Nanobody changes at an acidic site on a metallophosphoesterase

A glutamate on one strand of the target, a metallophosphoesterase family protein from Eubacteriales, offered both its charged side chain and its backbone to the starting nanobody. The structures and effects described here are computational: a prediction, not an assay, decided each outcome.

Target sequence, possibly one domain of the protein: MRLGVISDTHGVLRDEVIEKLKGCDYIIHAGDVGGKEIIDKLEGITKTFVVRGNNDKDQWGLTLPEYKEIEMDEVLIYFVHNKADIPKDLKEVDLVIYGHSHKFSNEKIDNIVYLNYMI

Starting nanobody, numbered sequentially rather than by an antibody scheme: QVQLVESGGGLVQAGGSLRLSCAVSGRTSSVYSVGWFRQAPGKEREFVAGINLRKDRTYVADSAKGRFTISRDNAKNSVYLQMDSLKPEDTALYYCAARPYSKVFEYENEESYDYWGQGTQVTVSS

Predicted starting complex, target first:
Amino acid sequence: MRLGVISDTHGVLRDEVIEKLKGCDYIIHAGDVGGKEIIDKLEGITKTFVVRGNNDKDQWGLTLPEYKEIEMDEVLIYFVHNKADIPKDLKEVDLVIYGHSHKFSNEKIDNIVYLNYMI
Amino acid sequence: QVQLVESGGGLVQAGGSLRLSCAVSGRTSSVYSVGWFRQAPGKEREFVAGINLRKDRTYVADSAKGRFTISRDNAKNSVYLQMDSLKPEDTALYYCAARPYSKVFEYENEESYDYWGQGTQVTVSS
Repeated sequence: MRLGVISDTHGVLRDEVIEKLKGCDYIIHAGDVGGKEIIDKLEGITKTFVVRGNNDKDQWGLTLPEYKEIEMDEVLIYFVHNKADIPKDLKEVDLVIYGHSHKFSNEKIDNIVYLNYMI
Repeated sequence: QVQLVESGGGLVQAGGSLRLSCAVSGRTSSVYSVGWFRQAPGKEREFVAGINLRKDRTYVADSAKGRFTISRDNAKNSVYLQMDSLKPEDTALYYCAARPYSKVFEYENEESYDYWGQGTQVTVSS
């Protein structure tokens, strides 16, 4: 299984990013999308899960969940836009994905992998 | 091949408590997760809480956080929803649902659940 992780598109989805996401089984967008058309383009590639970012304040953006928990291939994944909004109760969670910082990071704390992506 | 029977509904005053039970029978070894949903009159059915039976991970909808707790008793093949600090807006028909293994699972997505109970009514008076 291949998981694509993206965040902070802010209304721009470059063709080179689309090409890199092709071949993923699923996509997670960690917020600050910048409009429904971005998600429509990602859904054109594969099933996409999305959370609301700080700047997703339009009527469509307000329909997005603030956080989401999914299971993929027995991996429990929690995702949220802001690192500060990660809950204390992450028992049995394997992977936490967040955005906002505009920097890539990958760290492991207490058997949980924390992932931050920026495009 | 999986049957679910809810019980424990009833009439309760605001601020009170109820415990709902979901008895799971049939091919119980194939059940990966159990979720509780509710439907108030004139509204869409909504997720309340779920439990991953393999990992004992629970997930509670924001509307129920701090008030509702989901748990299980493997010996009885049962899942429970403890509902505390009940409000009139909690009045609904409560369903339990079960899903088999799938590669991708969302707790809140009712389409991920293959087996459903008939529901138990919860009525919270003011």

That glutamate was Glu71. Its side chain met the binder's Tyr32 in CDR1, Asn52 in CDR2 and Arg99 in CDR3, while its backbone paired with that of binder Phe105. Around it the target presented acidic Glu69, Asp73, Glu74, Glu92 and Asp94, basic Lys68, and a nonpolar patch at Tyr26 and Phe49. Each variant was made from, and compared with, the working design, meaning the best one up to that point.

Predicted effect on affinity, alanine in place of Glu110 in CDR3: beneficial. Neither side chain made steady contact with the target. Elsewhere, binder Tyr59 gained a hydrogen bond to target Glu69 and stopped leaning on Tyr67. Removing a negative charge near an acidic surface may have helped, but the contacts gave no direct explanation. This became the working design.

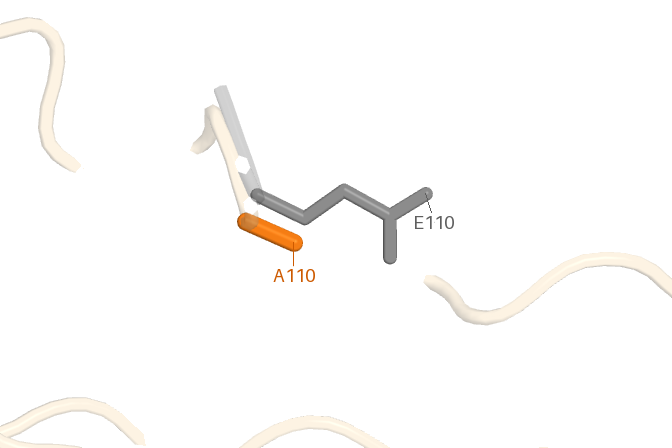
Alanine (orange) in place of Glu110 (gray), with no target residue, blue in other close-ups, near enough to draw. Only one of the repeated predictions is pictured each time, with dashes for its possible hydrogen bonds; only those that persist from model to model count as bonds in the text.

The variant with tryptophan in place of Glu106 in CDR3 showed better predicted binding. The glutamate had formed a salt bridge with target Lys68 and rested against Phe49. Tryptophan gave up the bridge and lay against Phe49 and Lys47, where its broad ring plausibly covered more nonpolar surface. The change was carried forward.

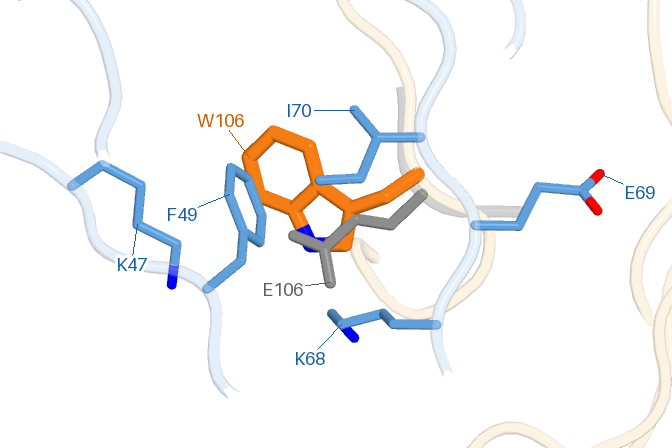
Tryptophan in place of Glu106, with target Lys47, Phe49 and Lys68.

Introducing arginine in place of Lys55 in CDR2 brought a decline in predicted binding. Lysine had hydrogen-bonded to the backbone of target Glu74 and touched Glu92. Arginine kept both contacts and added others, including salt bridges to Glu71 and Asp94. Binder Asp62 did end up near the like-charged target Glu66, a possible cost, but the contacts at position 55 did not explain the decline.

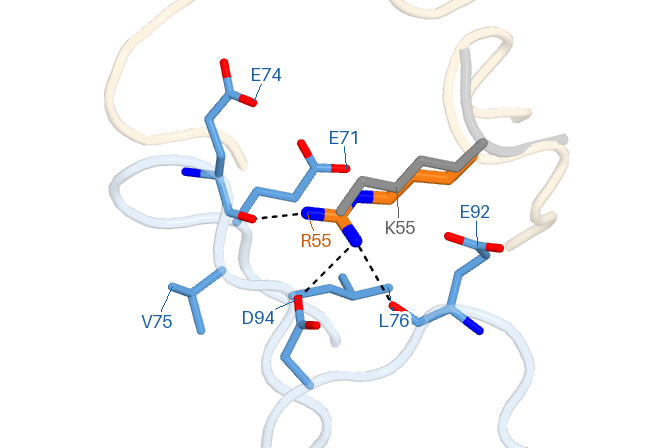
Arginine in place of Lys55, with target Glu71, Glu74, Glu92 and Asp94.

Expected effect on affinity, lysine in place of Tyr59 in CDR2, with glycine, proline and asparagine in place of CDR3's Phe105, Trp106 and Tyr107: strongly detrimental. No reliable complex emerged. The original residues had lined the target from Tyr67 to Glu71. Glycine and proline could have disturbed the backbone pairing there, though no single change could be blamed.

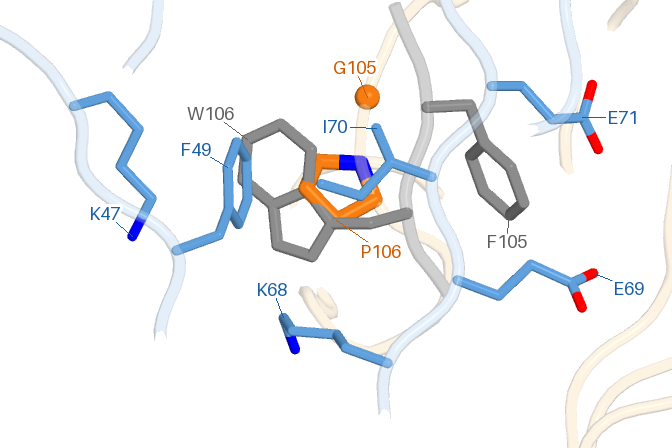
Proline in place of Trp106 and glycine in place of Phe105, laid onto the earlier pose beside target Phe49, Lys68 and Glu71.

The variant with leucine in place of Glu108 in CDR3 showed much poorer predicted binding and could not be placed with confidence. The glutamate had formed a salt bridge with target Lys68, which leucine cannot do. With position 106 no longer acidic, that lysine may have been left without a countercharge.

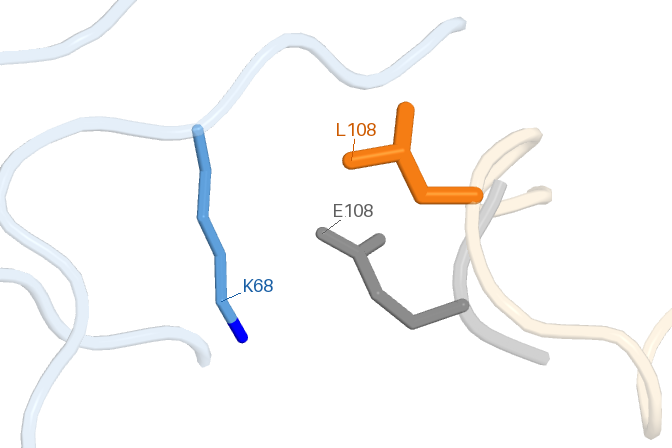
Leucine in place of Glu108, with target Lys68.

Putting tryptophan in place of Tyr59 lowered predicted binding. Tyrosine had lain along target Tyr67, Lys68 and Glu69, hydrogen-bonding to the Tyr67 backbone. Tryptophan covered the same stretch and reached Tyr78, but lost that bond, and the binder's framework residues Val60, Asp62 and Lys65 let go of Tyr67. The extra surface apparently did not repay those losses.

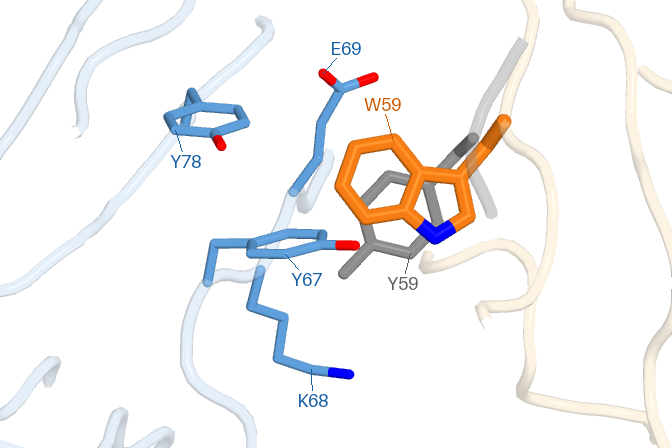
Tryptophan in place of Tyr59, with target Tyr67, Lys68, Glu69 and Tyr78.

Predicted effect on affinity, glutamate in place of Lys55, lysine in place of Tyr59, and leucine in place of both Phe105 and Glu108: strongly detrimental. The binder had no dependable position on the target. Leucine at 108 had done as much alone, so the other changes could not be judged, although glutamate at 55 would have faced the acidic target residues Glu92 and Asp94.

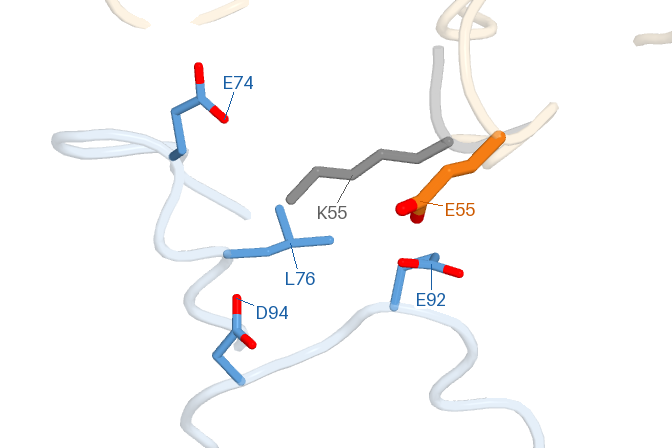
Glutamate in place of Lys55, laid onto the earlier pose beside target Glu74, Glu92 and Asp94.

The variant with lysine in place of Tyr107 in CDR3 showed far weaker predicted binding, with no trustworthy arrangement of the two proteins. Tyrosine had only grazed target Glu69 and Glu71, and a positive charge might have seemed suited to them. The contacts left the result unexplained; perhaps the ring supported the loop's shape.

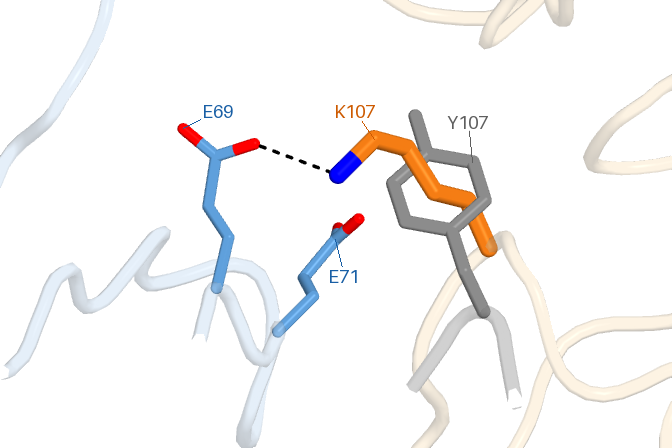
Lysine in place of Tyr107, with target Glu69 and Glu71.

With tyrosine in place of Trp106, predicted binding fell steeply. The smaller ring stayed against target Phe49 but traded Lys47 for Lys68 and Ile70, while binder Val104 lost touch with target Met1. An aromatic ring as such was evidently not enough, though these shifts hardly accounted for so large a fall.

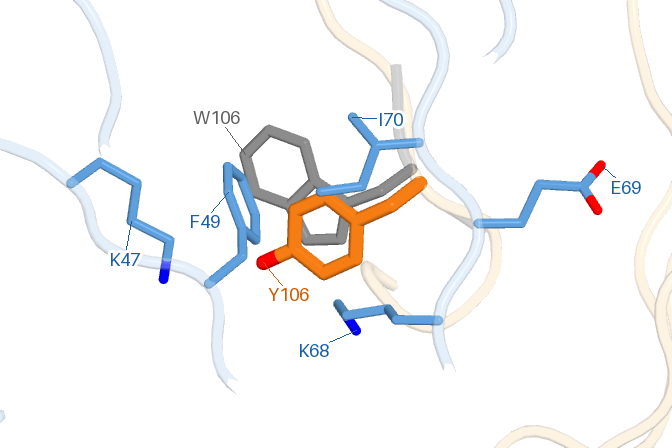
Tyrosine in place of Trp106, with target Lys47, Phe49, Lys68 and Ile70.

Computed effect on affinity, asparagine in place of Lys55: strongly detrimental. The short, neutral side chain still touched target Glu92 but lost the hydrogen bond to the Glu74 backbone. Neighboring links also went, including binder Asn52 to target Glu71 and binder Asp56 to target Lys91. Reach and positive charge at 55 may have helped seat CDR2 as a whole.

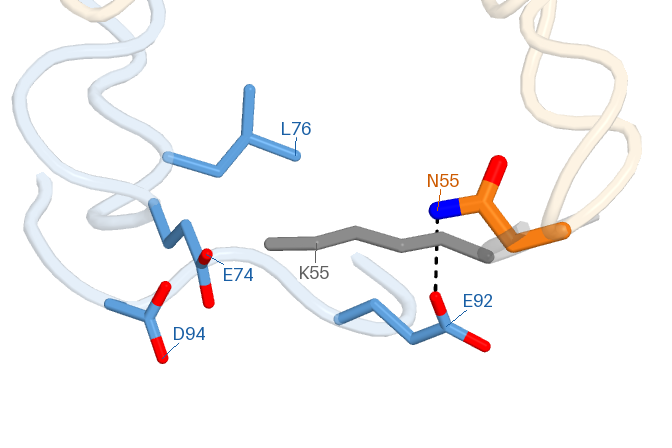
Asparagine in place of Lys55, with target Glu74, Glu92 and Asp94.

The variant with phenylalanine in place of Asn52, tryptophan in place of Tyr59, alanine in place of Phe105 and tyrosine in place of Trp106 showed much poorer predicted binding. No convincing complex was found. Phenylalanine could not supply the asparagine's hydrogen bond to target Glu71, but the changes at 59 and 106 had each been unfavorable alone, so the blame could not be divided.

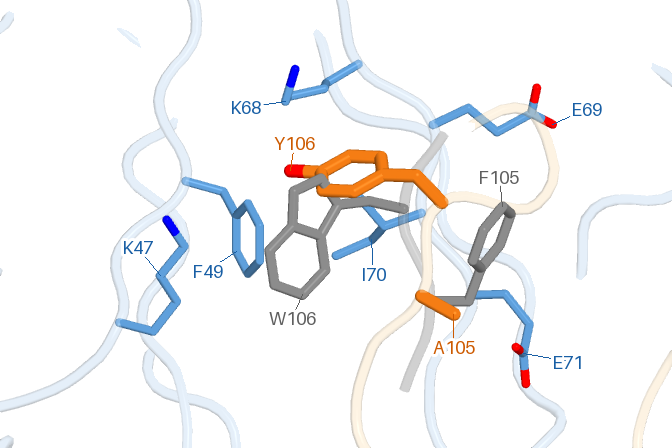
Tyrosine in place of Trp106 and alanine in place of Phe105, with target Phe49, Lys68 and Glu71.

Introducing arginine in place of Phe105 brought a sharp decline in predicted binding and left the binder's placement uncertain. Phenylalanine had rested against target Glu71 while their backbones paired. Arginine could in principle make the same backbone bond, which suggested that the ring itself mattered, perhaps by holding CDR3 in register.

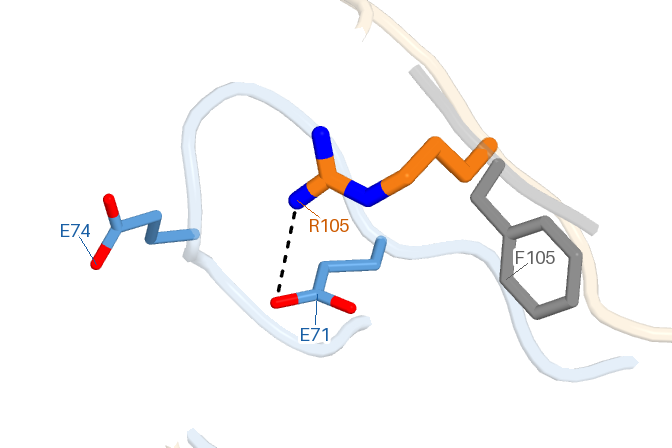
Arginine in place of Phe105, with target Glu71 and Glu74.

Predicted effect on affinity, lysine in place of Arg57 in CDR2: strongly detrimental. Arginine had joined a salt bridge with target Glu69 to a hydrogen bond with the Lys91 backbone. Lysine kept the bridge and touched Leu76 and Glu92, but lost the backbone bond. Charge alone seemed insufficient, probably because arginine's wide guanidinium group can serve both partners at once.

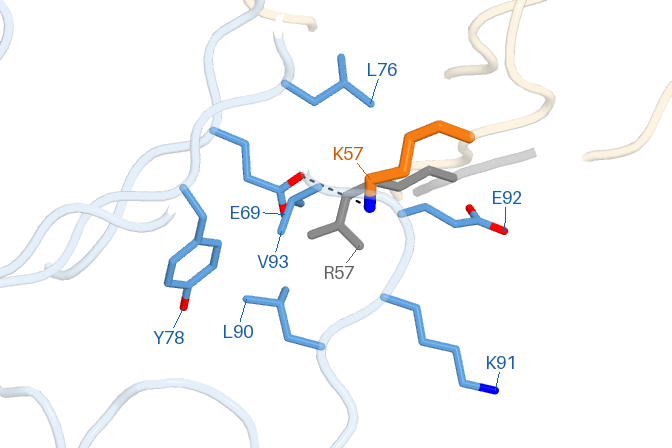
Lysine in place of Arg57, with target Glu69, Leu76, Lys91 and Glu92.

The variant with arginine in place of Lys55, glutamate in place of Pro100, aspartate in place of Trp106 and aspartate in place of Ser112 showed better predicted binding. Arg55 left the target's Glu74 backbone for that of Glu92, touched Leu76 and formed a salt bridge with Asp94, while binder Arg54 paired with Glu74. Asp106 exchanged the contacts with target Lys47 and Phe49 for a salt bridge to Lys68 and contact with Ile70. CDR3 positions 100 and 112 had no lasting target contact before or after. Arginine at 55 had been unfavorable alone, and the gain could be credited only to the set. All four changes entered the working design.

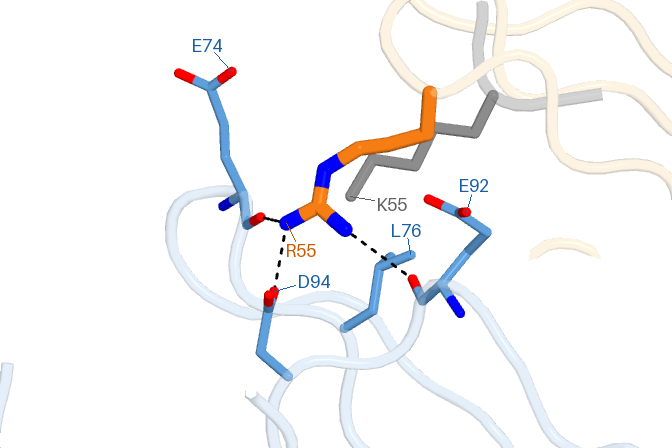
Arginine in place of Lys55, with target Glu74, Leu76, Glu92 and Asp94.

Putting arginine in place of Lys103 in CDR3 produced no real shift in predicted binding. The backbone bond to target Asp73 persisted, and arginine added salt bridges to Asp25 and Asp73 and contact with Tyr26. Binder Tyr101, however, lost its hydrogen bond to Asp73, so gains and losses may have cancelled. The working design kept lysine.

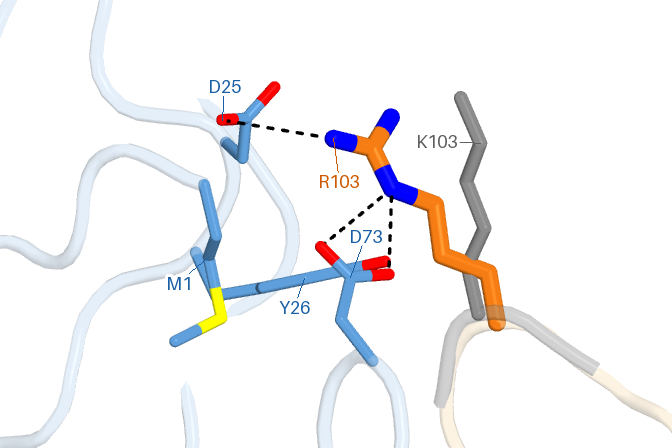
Arginine in place of Lys103, with target Asp25, Tyr26 and Asp73.

Expected effect on affinity, threonine in place of Tyr32, glutamine in place of Arg99, and leucine in place of both Arg57 and Tyr107: strongly detrimental. Positions 32, 99 and 107 lost their respective contacts with target Glu74, Glu71 and Glu69. Leu57 merely touched Glu92, without the links to Glu69 and Lys91. Stripping arginines from this acidic face was a likely cost, though no change was isolated.

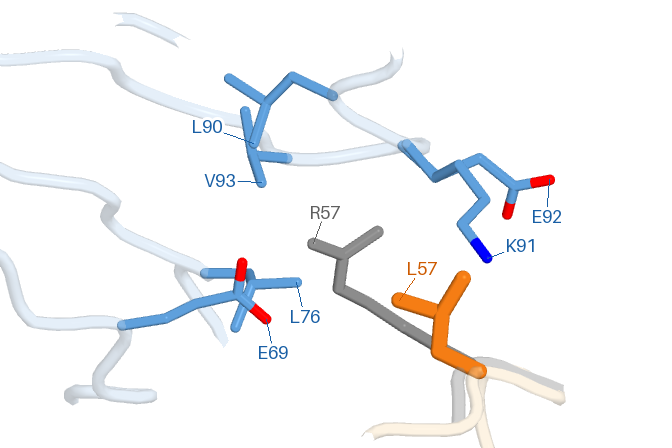
Leucine in place of Arg57, with target Glu69, Lys91 and Glu92.

The variant with valine in place of Tyr59 showed poorer predicted binding. Valine still touched target Glu69 but could not form tyrosine's hydrogen bond to it, and binder Glu108 lost its bridge to target Lys68. Both valine and tryptophan had thus given up a hydrogen bond here, suggesting that the tyrosine hydroxyl mattered.

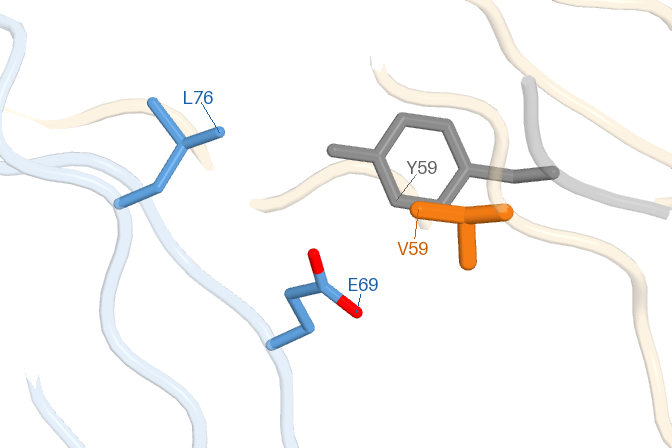
Valine in place of Tyr59, with target Glu69 and Leu76.

Introducing tryptophan in place of Phe105 brought a decline in predicted binding. The backbone pairing with target Glu71 survived, but binder Tyr32 lost contact with target Glu74. The larger ring may have nudged the loops, although the contacts offered no clear cause.

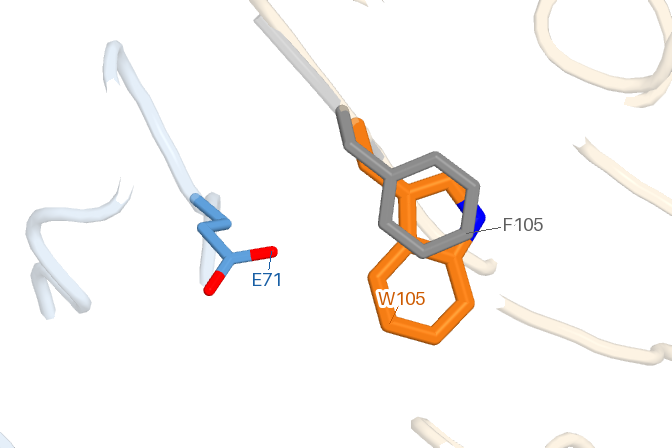
Tryptophan in place of Phe105, with target Glu71.

The best design overall carried Arg55, Glu100, Asp106, Ala110 and Asp112. It was predicted to bind far better than the starting nanobody, through a confidently modelled interface.

Final sequence: QVQLVESGGGLVQAGGSLRLSCAVSGRTSSVYSVGWFRQAPGKEREFVAGINLRRDRTYVADSAKGRFTISRDNAKNSVYLQMDSLKPEDTALYYCAAREYSKVFDYENAEDYDYWGQGTQVTVSS

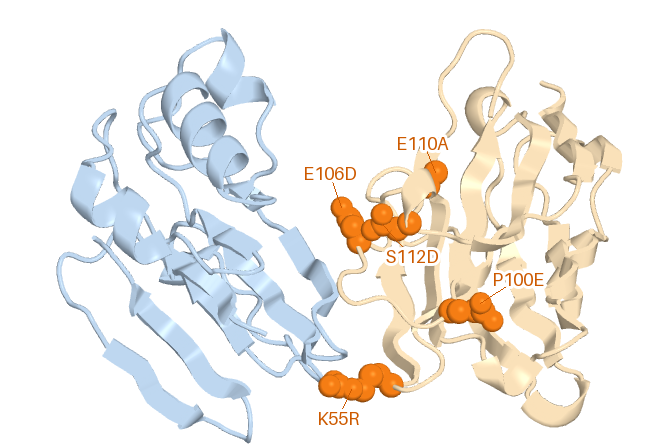
The final complex, with the target pale blue, the binder pale orange and side chains that differ from the start as orange spheres.

The predictions favored a binder that paired its CDR3 backbone with target Glu71 and Asp73, with phenylalanine at 105 and with Val104 against target Tyr26 and Phe49. Binder Asn52 and Arg99 met the Glu71 side chain. At target Glu69 the preference was for arginine at 57, which also reached the Lys91 backbone, and for hydrogen-bonding tyrosine at 59. The target's acidic loops suited long, basic side chains at 54 and 55, although arginine at 55 was favored only alongside other changes. Target Lys68 called for an acidic partner at 108, joined in the final design by aspartate at 106, a position where tryptophan had also done well.

The predictions argued against a short, neutral residue at 55, lysine at 57 or 107, valine or tryptophan at 59, arginine or tryptophan at 105, tyrosine at 106 and leucine at 108. Extra salt bridges did not reliably improve predicted binding, and even a residue with little target contact, such as binder Tyr107, could be costly to replace.